How can a nanobody grip a surface where oily side chains sit among charged and polar ones? The site on PhnG, a subunit of alpha-D-ribose 1-methylphosphonate 5-triphosphate synthase from Actinomycetota, poses this problem: burying hydrocarbon is favorable, but taking water from polar groups has a cost.

The target sequence: MTGTATEDTLSREERASLLARALPEELEPLAEETLARKGDPVVLSGPEVGMVMMQVREPVAAERFYLGEVLVTRTEVELGGHRGWCMRLGDDRQAALAAAILDAAAEAPDGADRASVEALCRRVAEREARAARAEWAEIAPTEVRFEELDS

The starting nanobody: EVQLLESGGGEVQPGGSLRLSCAASGFTLSTYSMSWYRQAPGKQREWVSIISRGGNINYAESVKGRFTISRDNAKNTLYLQMSSLRAEDTAVYYCARGDALGLLARHEALYDYWGQGTLVTVKP

Modelled complex:
Amino acid sequence: MTGTATEDTLSREERASLLARALPEELEPLAEETLARKGDPVVLSGPEVGMVMMQVREPVAAERFYLGEVLVTRTEVELGGHRGWCMRLGDDRQAALAAAILDAAAEAPDGADRASVEALCRRVAEREARAARAEWAEIAPTEVRFEELDS
Amino acid sequence: EVQLLESGGGEVQPGGSLRLSCAASGFTLSTYSMSWYRQAPGKQREWVSIISRGGNINYAESVKGRFTISRDNAKNTLYLQMSSLRAEDTAVYYCARGDALGLLARHEALYDYWGQGTLVTVKP
Repeated sequence: MTGTATEDTLSREERASLLARALPEELEPLAEETLARKGDPVVLSGPEVGMVMMQVREPVAAERFYLGEVLVTRTEVELGGHRGWCMRLGDDRQAALAAAILDAAAEAPDGADRASVEALCRRVAEREARAARAEWAEIAPTEVRFEELDS
Repeated sequence: EVQLLESGGGEVQPGGSLRLSCAASGFTLSTYSMSWYRQAPGKQREWVSIISRGGNINYAESVKGRFTISRDNAKNTLYLQMSSLRAEDTAVYYCARGDALGLLARHEALYDYWGQGTLVTVKP
């Protein structure tokens, strides 16, 4: 009776974000299965590795400092007439390509590929929720309100 | 300087055989994934076969059982042995160097160096 959750689909934005944080060993097998059914993608850009400069604001003194440079990989593909995109931390071009392929596959109207991609995304979300609960148990006594730092 | 130089192409009758070679210089071939691609006139380039740096081998379905990829590390050379050739195998064949693993490594966006190609023509 409750196995037909009709409105629990992820938005495109939520799905893309979770794919960007998925592990390569989660992404790559599903992308390979997808390409076996749909053929090869057209790669529109990348996969390209770049660097971004990270800044943080120290919450007590409100001073900014640099944490350093981090690598980011981005790519865009087209599969079956649908565009897919990925930007993820790190320099793993193959994982970025796999994530972009799955992003594109989830846009197909028949819904079968979307279901598989969303199942992967739910595993990522579950893993992150478990990690966040453990982290919050450690952090709770020192909570800081970040909205007061806006502006 | 990284270079890839294909050779061994030519004309052959249907059912015949050819062996293509790809001589690599400027790097150690066995530390990279190496693929063969082909491009028929007026068509997009298509993947044919890969031997990964870990030694795993895969083929496109259209060539399985007829083509064999191999490498000779002492000669720093990649090979493609082609047999039972058909008219649809007519194409320019390229070797390519990549740095990725798995079946996704067959996708040409992951390759950074390409040879100039060698023409294979299968005549009626």

All structures and binding effects here come from computation, and experiments would be needed to confirm them. Numbering runs sequentially along each chain, and every replacement lies in the binder's CDR3 loop. Each mutant is compared with the reference, the best design so far.

## Tyrosine at 104

The starting design has no reliable pose, so Leu104's partners are unknown. What does L104Y do? Predicted binding is about the same. The pose remains uncertain and offers no explanation, and leucine stays.

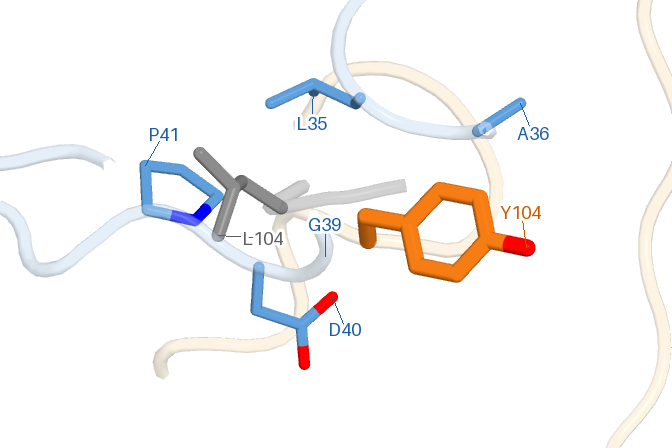
L104Y near target Leu35, Asp40 and Pro41, with the old side chain gray, the new one orange and target residues blue. Here and below, any dashes link polar atoms that lie close in one sampled model; the text counts only contacts that most of the models share.

## Proline at 100

Ala100 cannot be placed either. How does A100P fare? It is predicted to bind worse and is dropped. No contacts can be assigned, but proline may restrict the loop's backbone unfavorably.

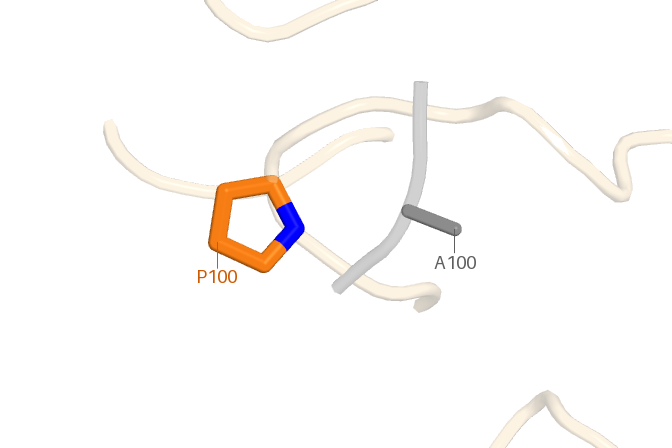
A100P, with no target residue near enough to draw.

## Positions 104 and 107

With the partners of Leu104 and His107 unknown, what comes of L104F plus H107Y? The pair is predicted to strengthen binding and becomes the reference.

A defined pose now appears. Phe104 lies against target Glu28, Glu32, Gln94, Leu97 and Ala98, while Tyr107 meets target Leu35, Pro41 and Leu97. The rings plausibly bury nonpolar surface, though neither replacement can be credited alone.

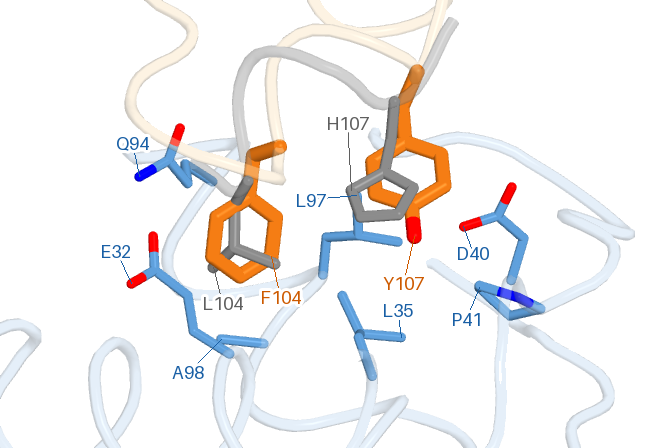
L104F and H107Y with target Glu32, Leu35, Pro41, Gln94 and Leu97.

## Histidine at 100

Ala100 only grazes target Gln94. What follows from A100H? The mutant is predicted to bind much worse and cannot be placed reliably. Perhaps the ring needs more room than this position offers.

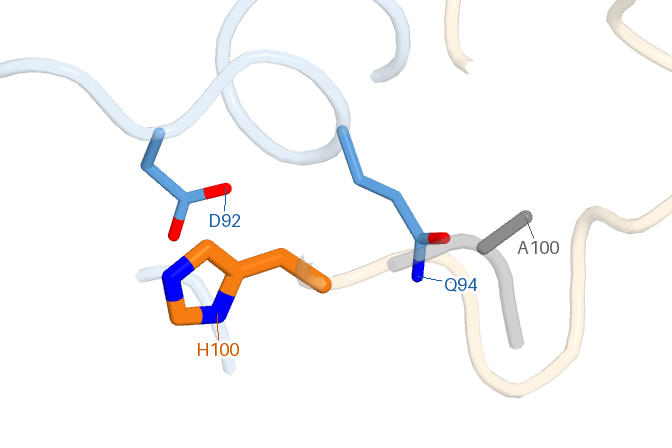
A100H beside target Asp92 and Gln94.

## Positions 107 and 110

Tyr107 touches target Leu35, Pro41 and Leu97, and Leu110 rests on target Arg93, Gln94 and Leu97. What about Y107F with L110H? Together they are predicted to weaken binding greatly, leaving no dependable pose. One removes a hydroxyl and the other puts a polar ring at a nonpolar contact, but their effects cannot be separated.

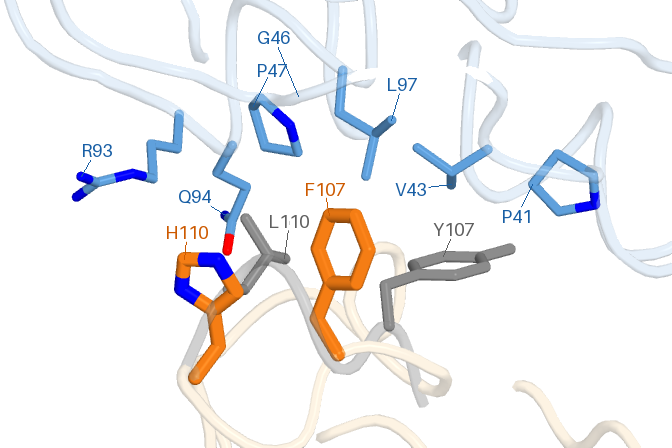
Y107F and L110H with target Pro41, Arg93, Gln94 and Leu97.

## Positions 106 and 109

Arg106 forms a salt bridge with target Asp40, and Ala109 sits against target Pro47. How do R106K and A109Y fare together? This mutant is predicted to bind worse, and its pose is unresolved. Lysine's shorter reach or tyrosine's bulk could be responsible.

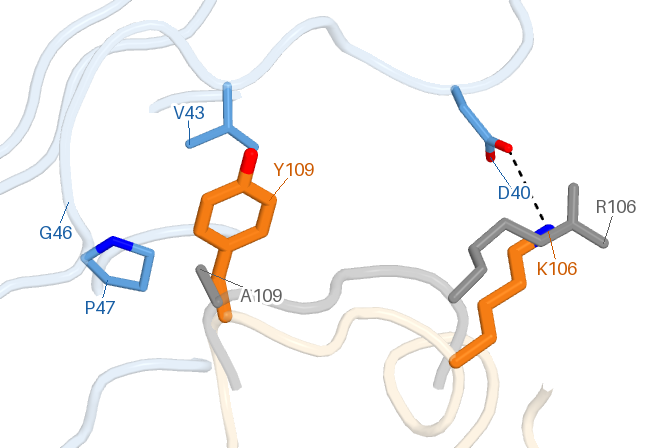
R106K and A109Y with target Asp40, Val43 and Pro47.

## Positions 100 and 104

Ala100 brushes target Gln94, while Phe104 spans the target helices bearing Glu32 and Leu97. What happens with A100N and F104S? They are predicted to weaken binding sharply, with no settled pose. Serine cannot cover the surface that a ring does, although asparagine may also contribute to the loss.

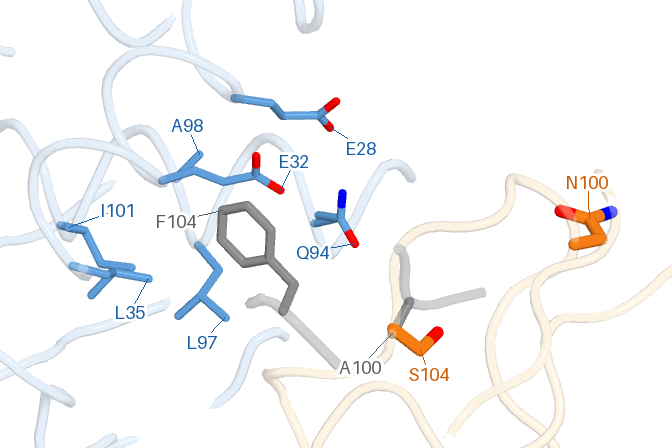
A100N and F104S with target Glu28, Glu32, Gln94, Leu97 and Ala98.

## Positions 101 and 110

Leu101 makes a backbone hydrogen bond to target Gln94, and Leu110 contacts target Arg93, Gln94 and Leu97. Where do L101V and L110F lead? The pair is predicted to bind worse, and its contacts are uncertain. Both positions remain hydrophobic, which suggests that shape matters at one or both.

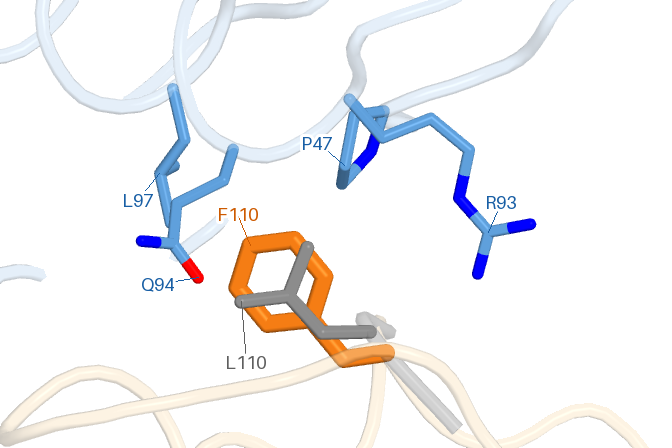
L110F with target Pro47, Arg93, Gln94 and Leu97.

## Lysine at 106

Arg106 pairs with target Asp40. What does R106K do alone? Predicted binding is essentially unchanged, and the reference keeps arginine. Lysine lies against Asp40 and preserves the salt bridge, though binder Leu110 loses touch with target Leu97. Either positive side chain seems to serve, which points to A109Y as the likelier liability in the earlier pair.

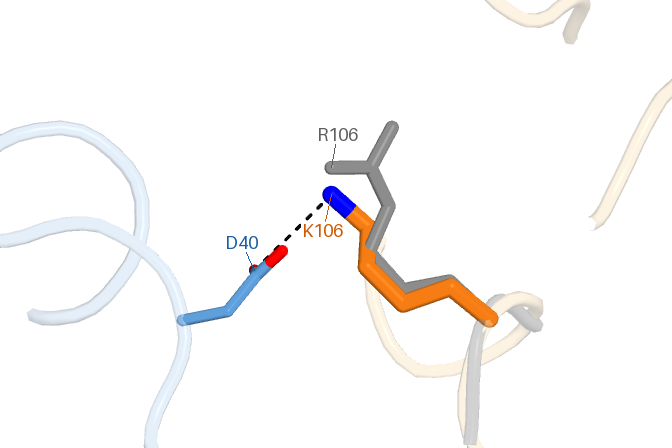
R106K beside target Asp40.

## Phenylalanine at 106

And if R106F puts an aromatic ring in place of Arg106, the partner of target Asp40? The mutant is predicted to bind much worse. No reliable pose emerges, but the contrast with lysine suggests that the positive charge matters.

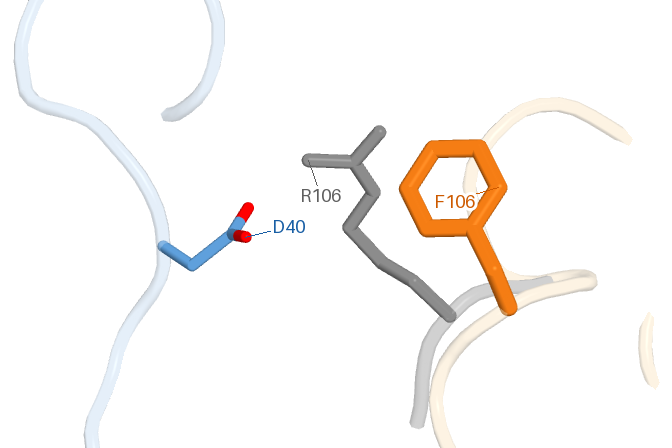
R106F beside target Asp40.

## Arginine at 100

Ala100 makes only a glancing contact with target Gln94. What does the long, charged side chain of A100R bring? It is predicted to weaken binding greatly, and the pose becomes uncertain. As with histidine, crowding or a disturbed loop is a plausible cause.

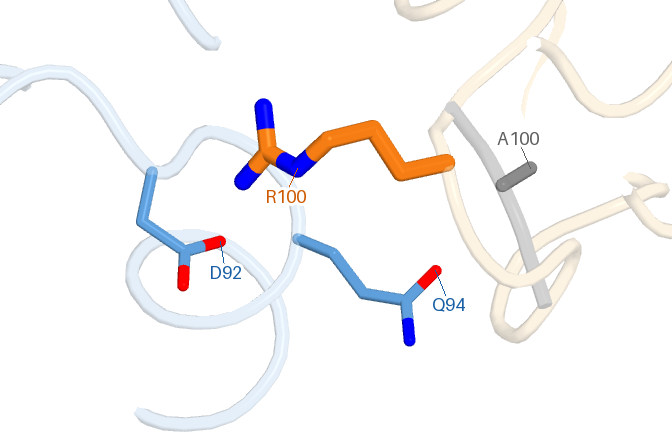
A100R near target Asp92 and Gln94.

## Positions 103 and 110

Leu103 leans on target Glu32 and makes a backbone hydrogen bond to it, while Leu110 covers target Arg93, Gln94 and Leu97. What of L103E with L110Q? This mutant is predicted to bind far worse, without a trustworthy pose. Repulsion from Glu32, lost hydrophobic contact at either position, or both could explain it.

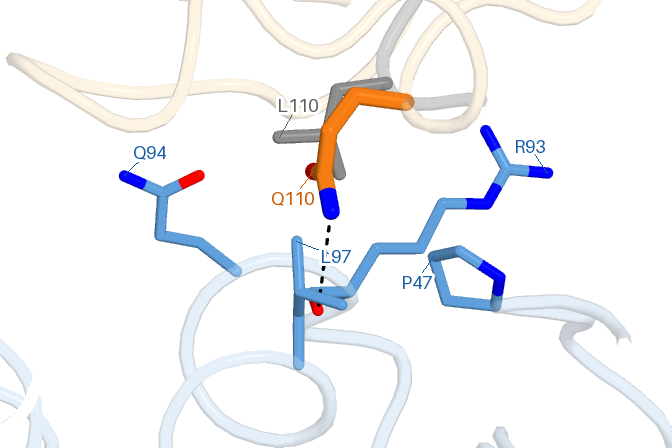
L110Q with target Pro47, Arg93, Gln94 and Leu97.

## Isoleucine at 107

Tyr107 lies across target Leu35, Pro41 and Leu97. How does Y107I compare? It is predicted to bind much better and is carried into the reference.

Ile107 contacts target Pro41, and binder Arg106 now also rests against target Asp40. These contacts hardly explain so large a gain. A compact, branched side chain may let the loop settle more comfortably.

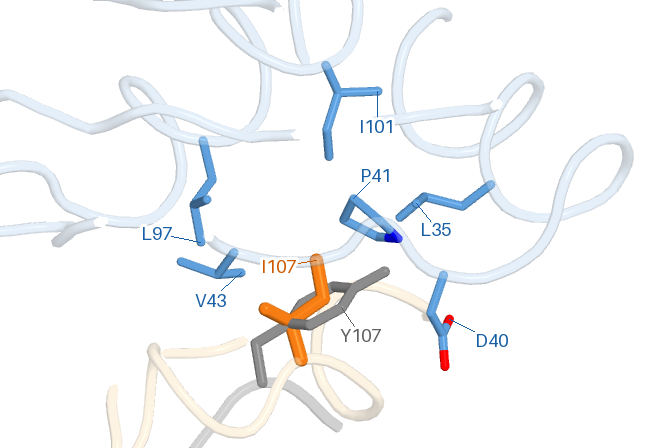
Y107I with target Leu35, Asp40, Pro41 and Leu97.

## Alanine at 102

Gly102 just reaches target Glu32. What is the effect of one added methyl group, G102A? It is predicted to weaken binding severely, leaving the pose undefined. The loop may need backbone angles that favor glycine, or may lack space for a side chain.

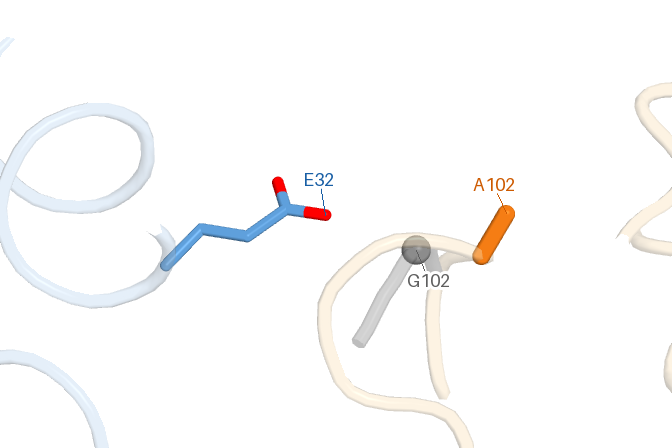
G102A beside target Glu32.

## Threonine at 101

Leu101 holds target Gln94 through a backbone hydrogen bond. What changes with L101T? The replacement is predicted to strengthen binding, and this mutant becomes the reference.

Thr101 keeps the backbone bond and adds a side-chain hydrogen bond to Gln94, while binder Leu103 gains contact with target Leu35. The hydroxyl probably helps by giving the glutamine's amide a partner that leucine's side chain cannot supply.

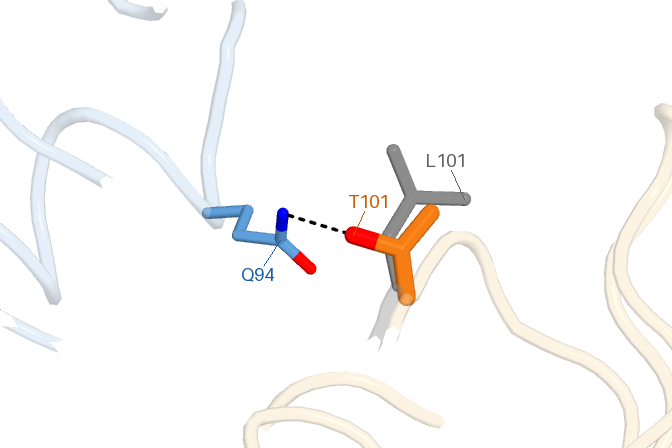
L101T beside target Gln94.

## Glutamate at 110

Leu110 sits against target Arg93, Gln94 and Leu97. How does a negative charge, L110E, fare there? It is predicted to bind much worse.

Glu110 scarcely reaches Arg93, and the binder shifts. Its Leu103 gives up target Leu35, Ala36 and the bond to Glu32 for target Ala31, Ala98 and a backbone bond to Gln94. A nearby opposite charge apparently cannot make up for leucine's lost packing.

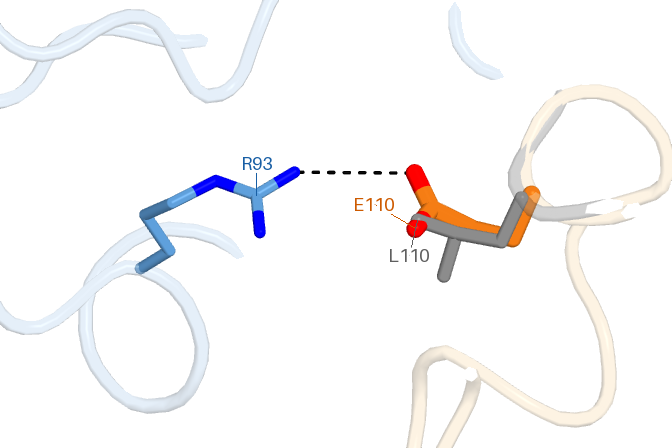
L110E near target Arg93.

## Methionine at 103

Leu103 touches target Glu32, Leu35 and Ala36, with a backbone hydrogen bond to Glu32. What does L103M do? Predicted binding stays about level, so leucine remains. Methionine makes the same contacts, although binder Arg106 loses a hydrogen bond to the backbone of target Leu35. Either nonpolar chain seems to fit.

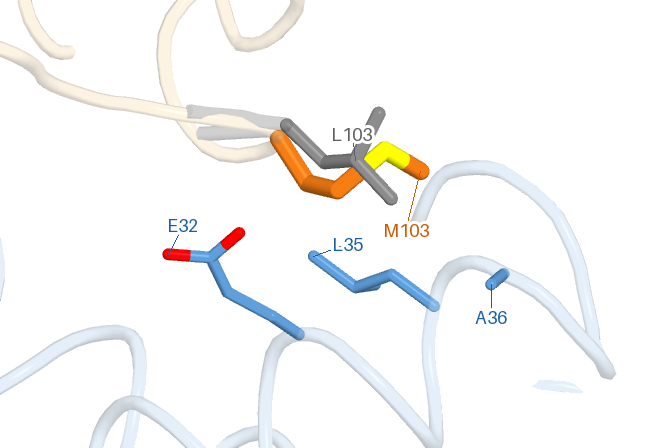
L103M with target Glu32, Leu35 and Ala36.

## Tyrosine at 110

What if L110Y sets a ring where Leu110 meets target Arg93, Gln94 and Leu97? The mutant is predicted to bind far worse. Yet Tyr110 retains those neighbors and adds a backbone hydrogen bond to Arg93, and binder Phe104 gains target Ile101. The contacts do not explain the loss, though fitting the larger ring may strain the loop.

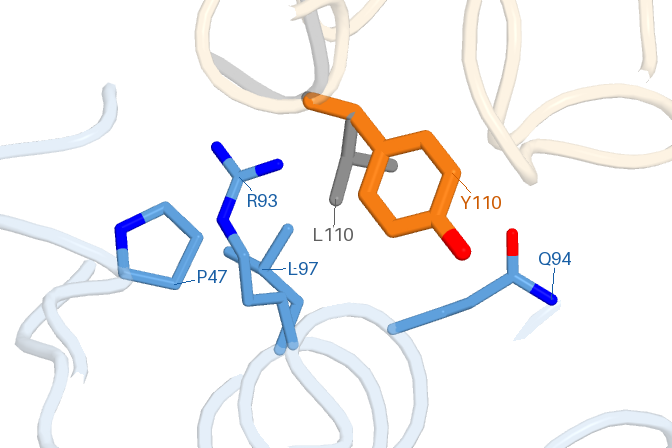
L110Y with target Pro47, Arg93, Gln94 and Leu97.

## What does this target want?

The best design carries L101T, L104F and H107I, and is predicted to bind much better than the start, with a confidently modelled interface.

Its sequence: EVQLLESGGGEVQPGGSLRLSCAASGFTLSTYSMSWYRQAPGKQREWVSIISRGGNINYAESVKGRFTISRDNAKNTLYLQMSSLRAEDTAVYYCARGDATGLFARIEALYDYWGQGTLVTVKP

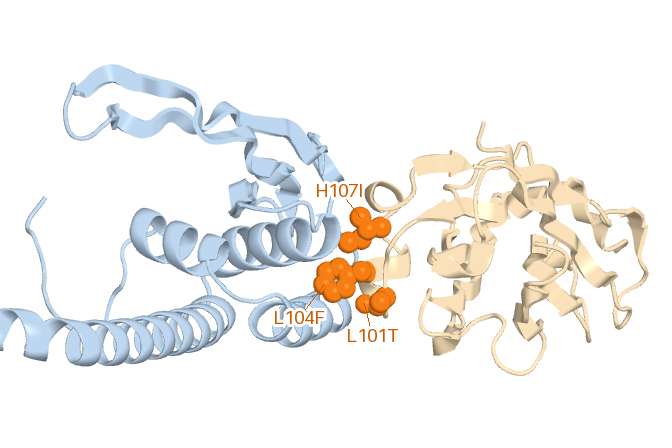
The whole complex, with the target pale blue, the binder pale orange and the side chains changed by L101T, L104F and H107I as orange spheres.

The predictions favor a CDR3 that lays hydrophobic side chains along the target's helices and neighboring loop. Leucine or methionine at 103 covers target Glu32, Leu35 and Ala36, while Phe104 bridges the helices bearing target Glu32 and Gln94. In this complex, Ile107 meets target Pro41 and Leu97, Ala109 meets target Val43, and Leu110 covers target Arg93, Gln94 and Leu97. Around these, the predictions favor matched polar partners: threonine at 101 for target Gln94, and arginine or lysine at 106 for target Asp40.

They disfavor proline or bulk at binder position 100, even a methyl at Gly102, an uncharged ring at 106, and probably a large ring at 109. At 110 they favor keeping leucine and avoiding a negative charge or an aromatic ring, even one that adds contacts.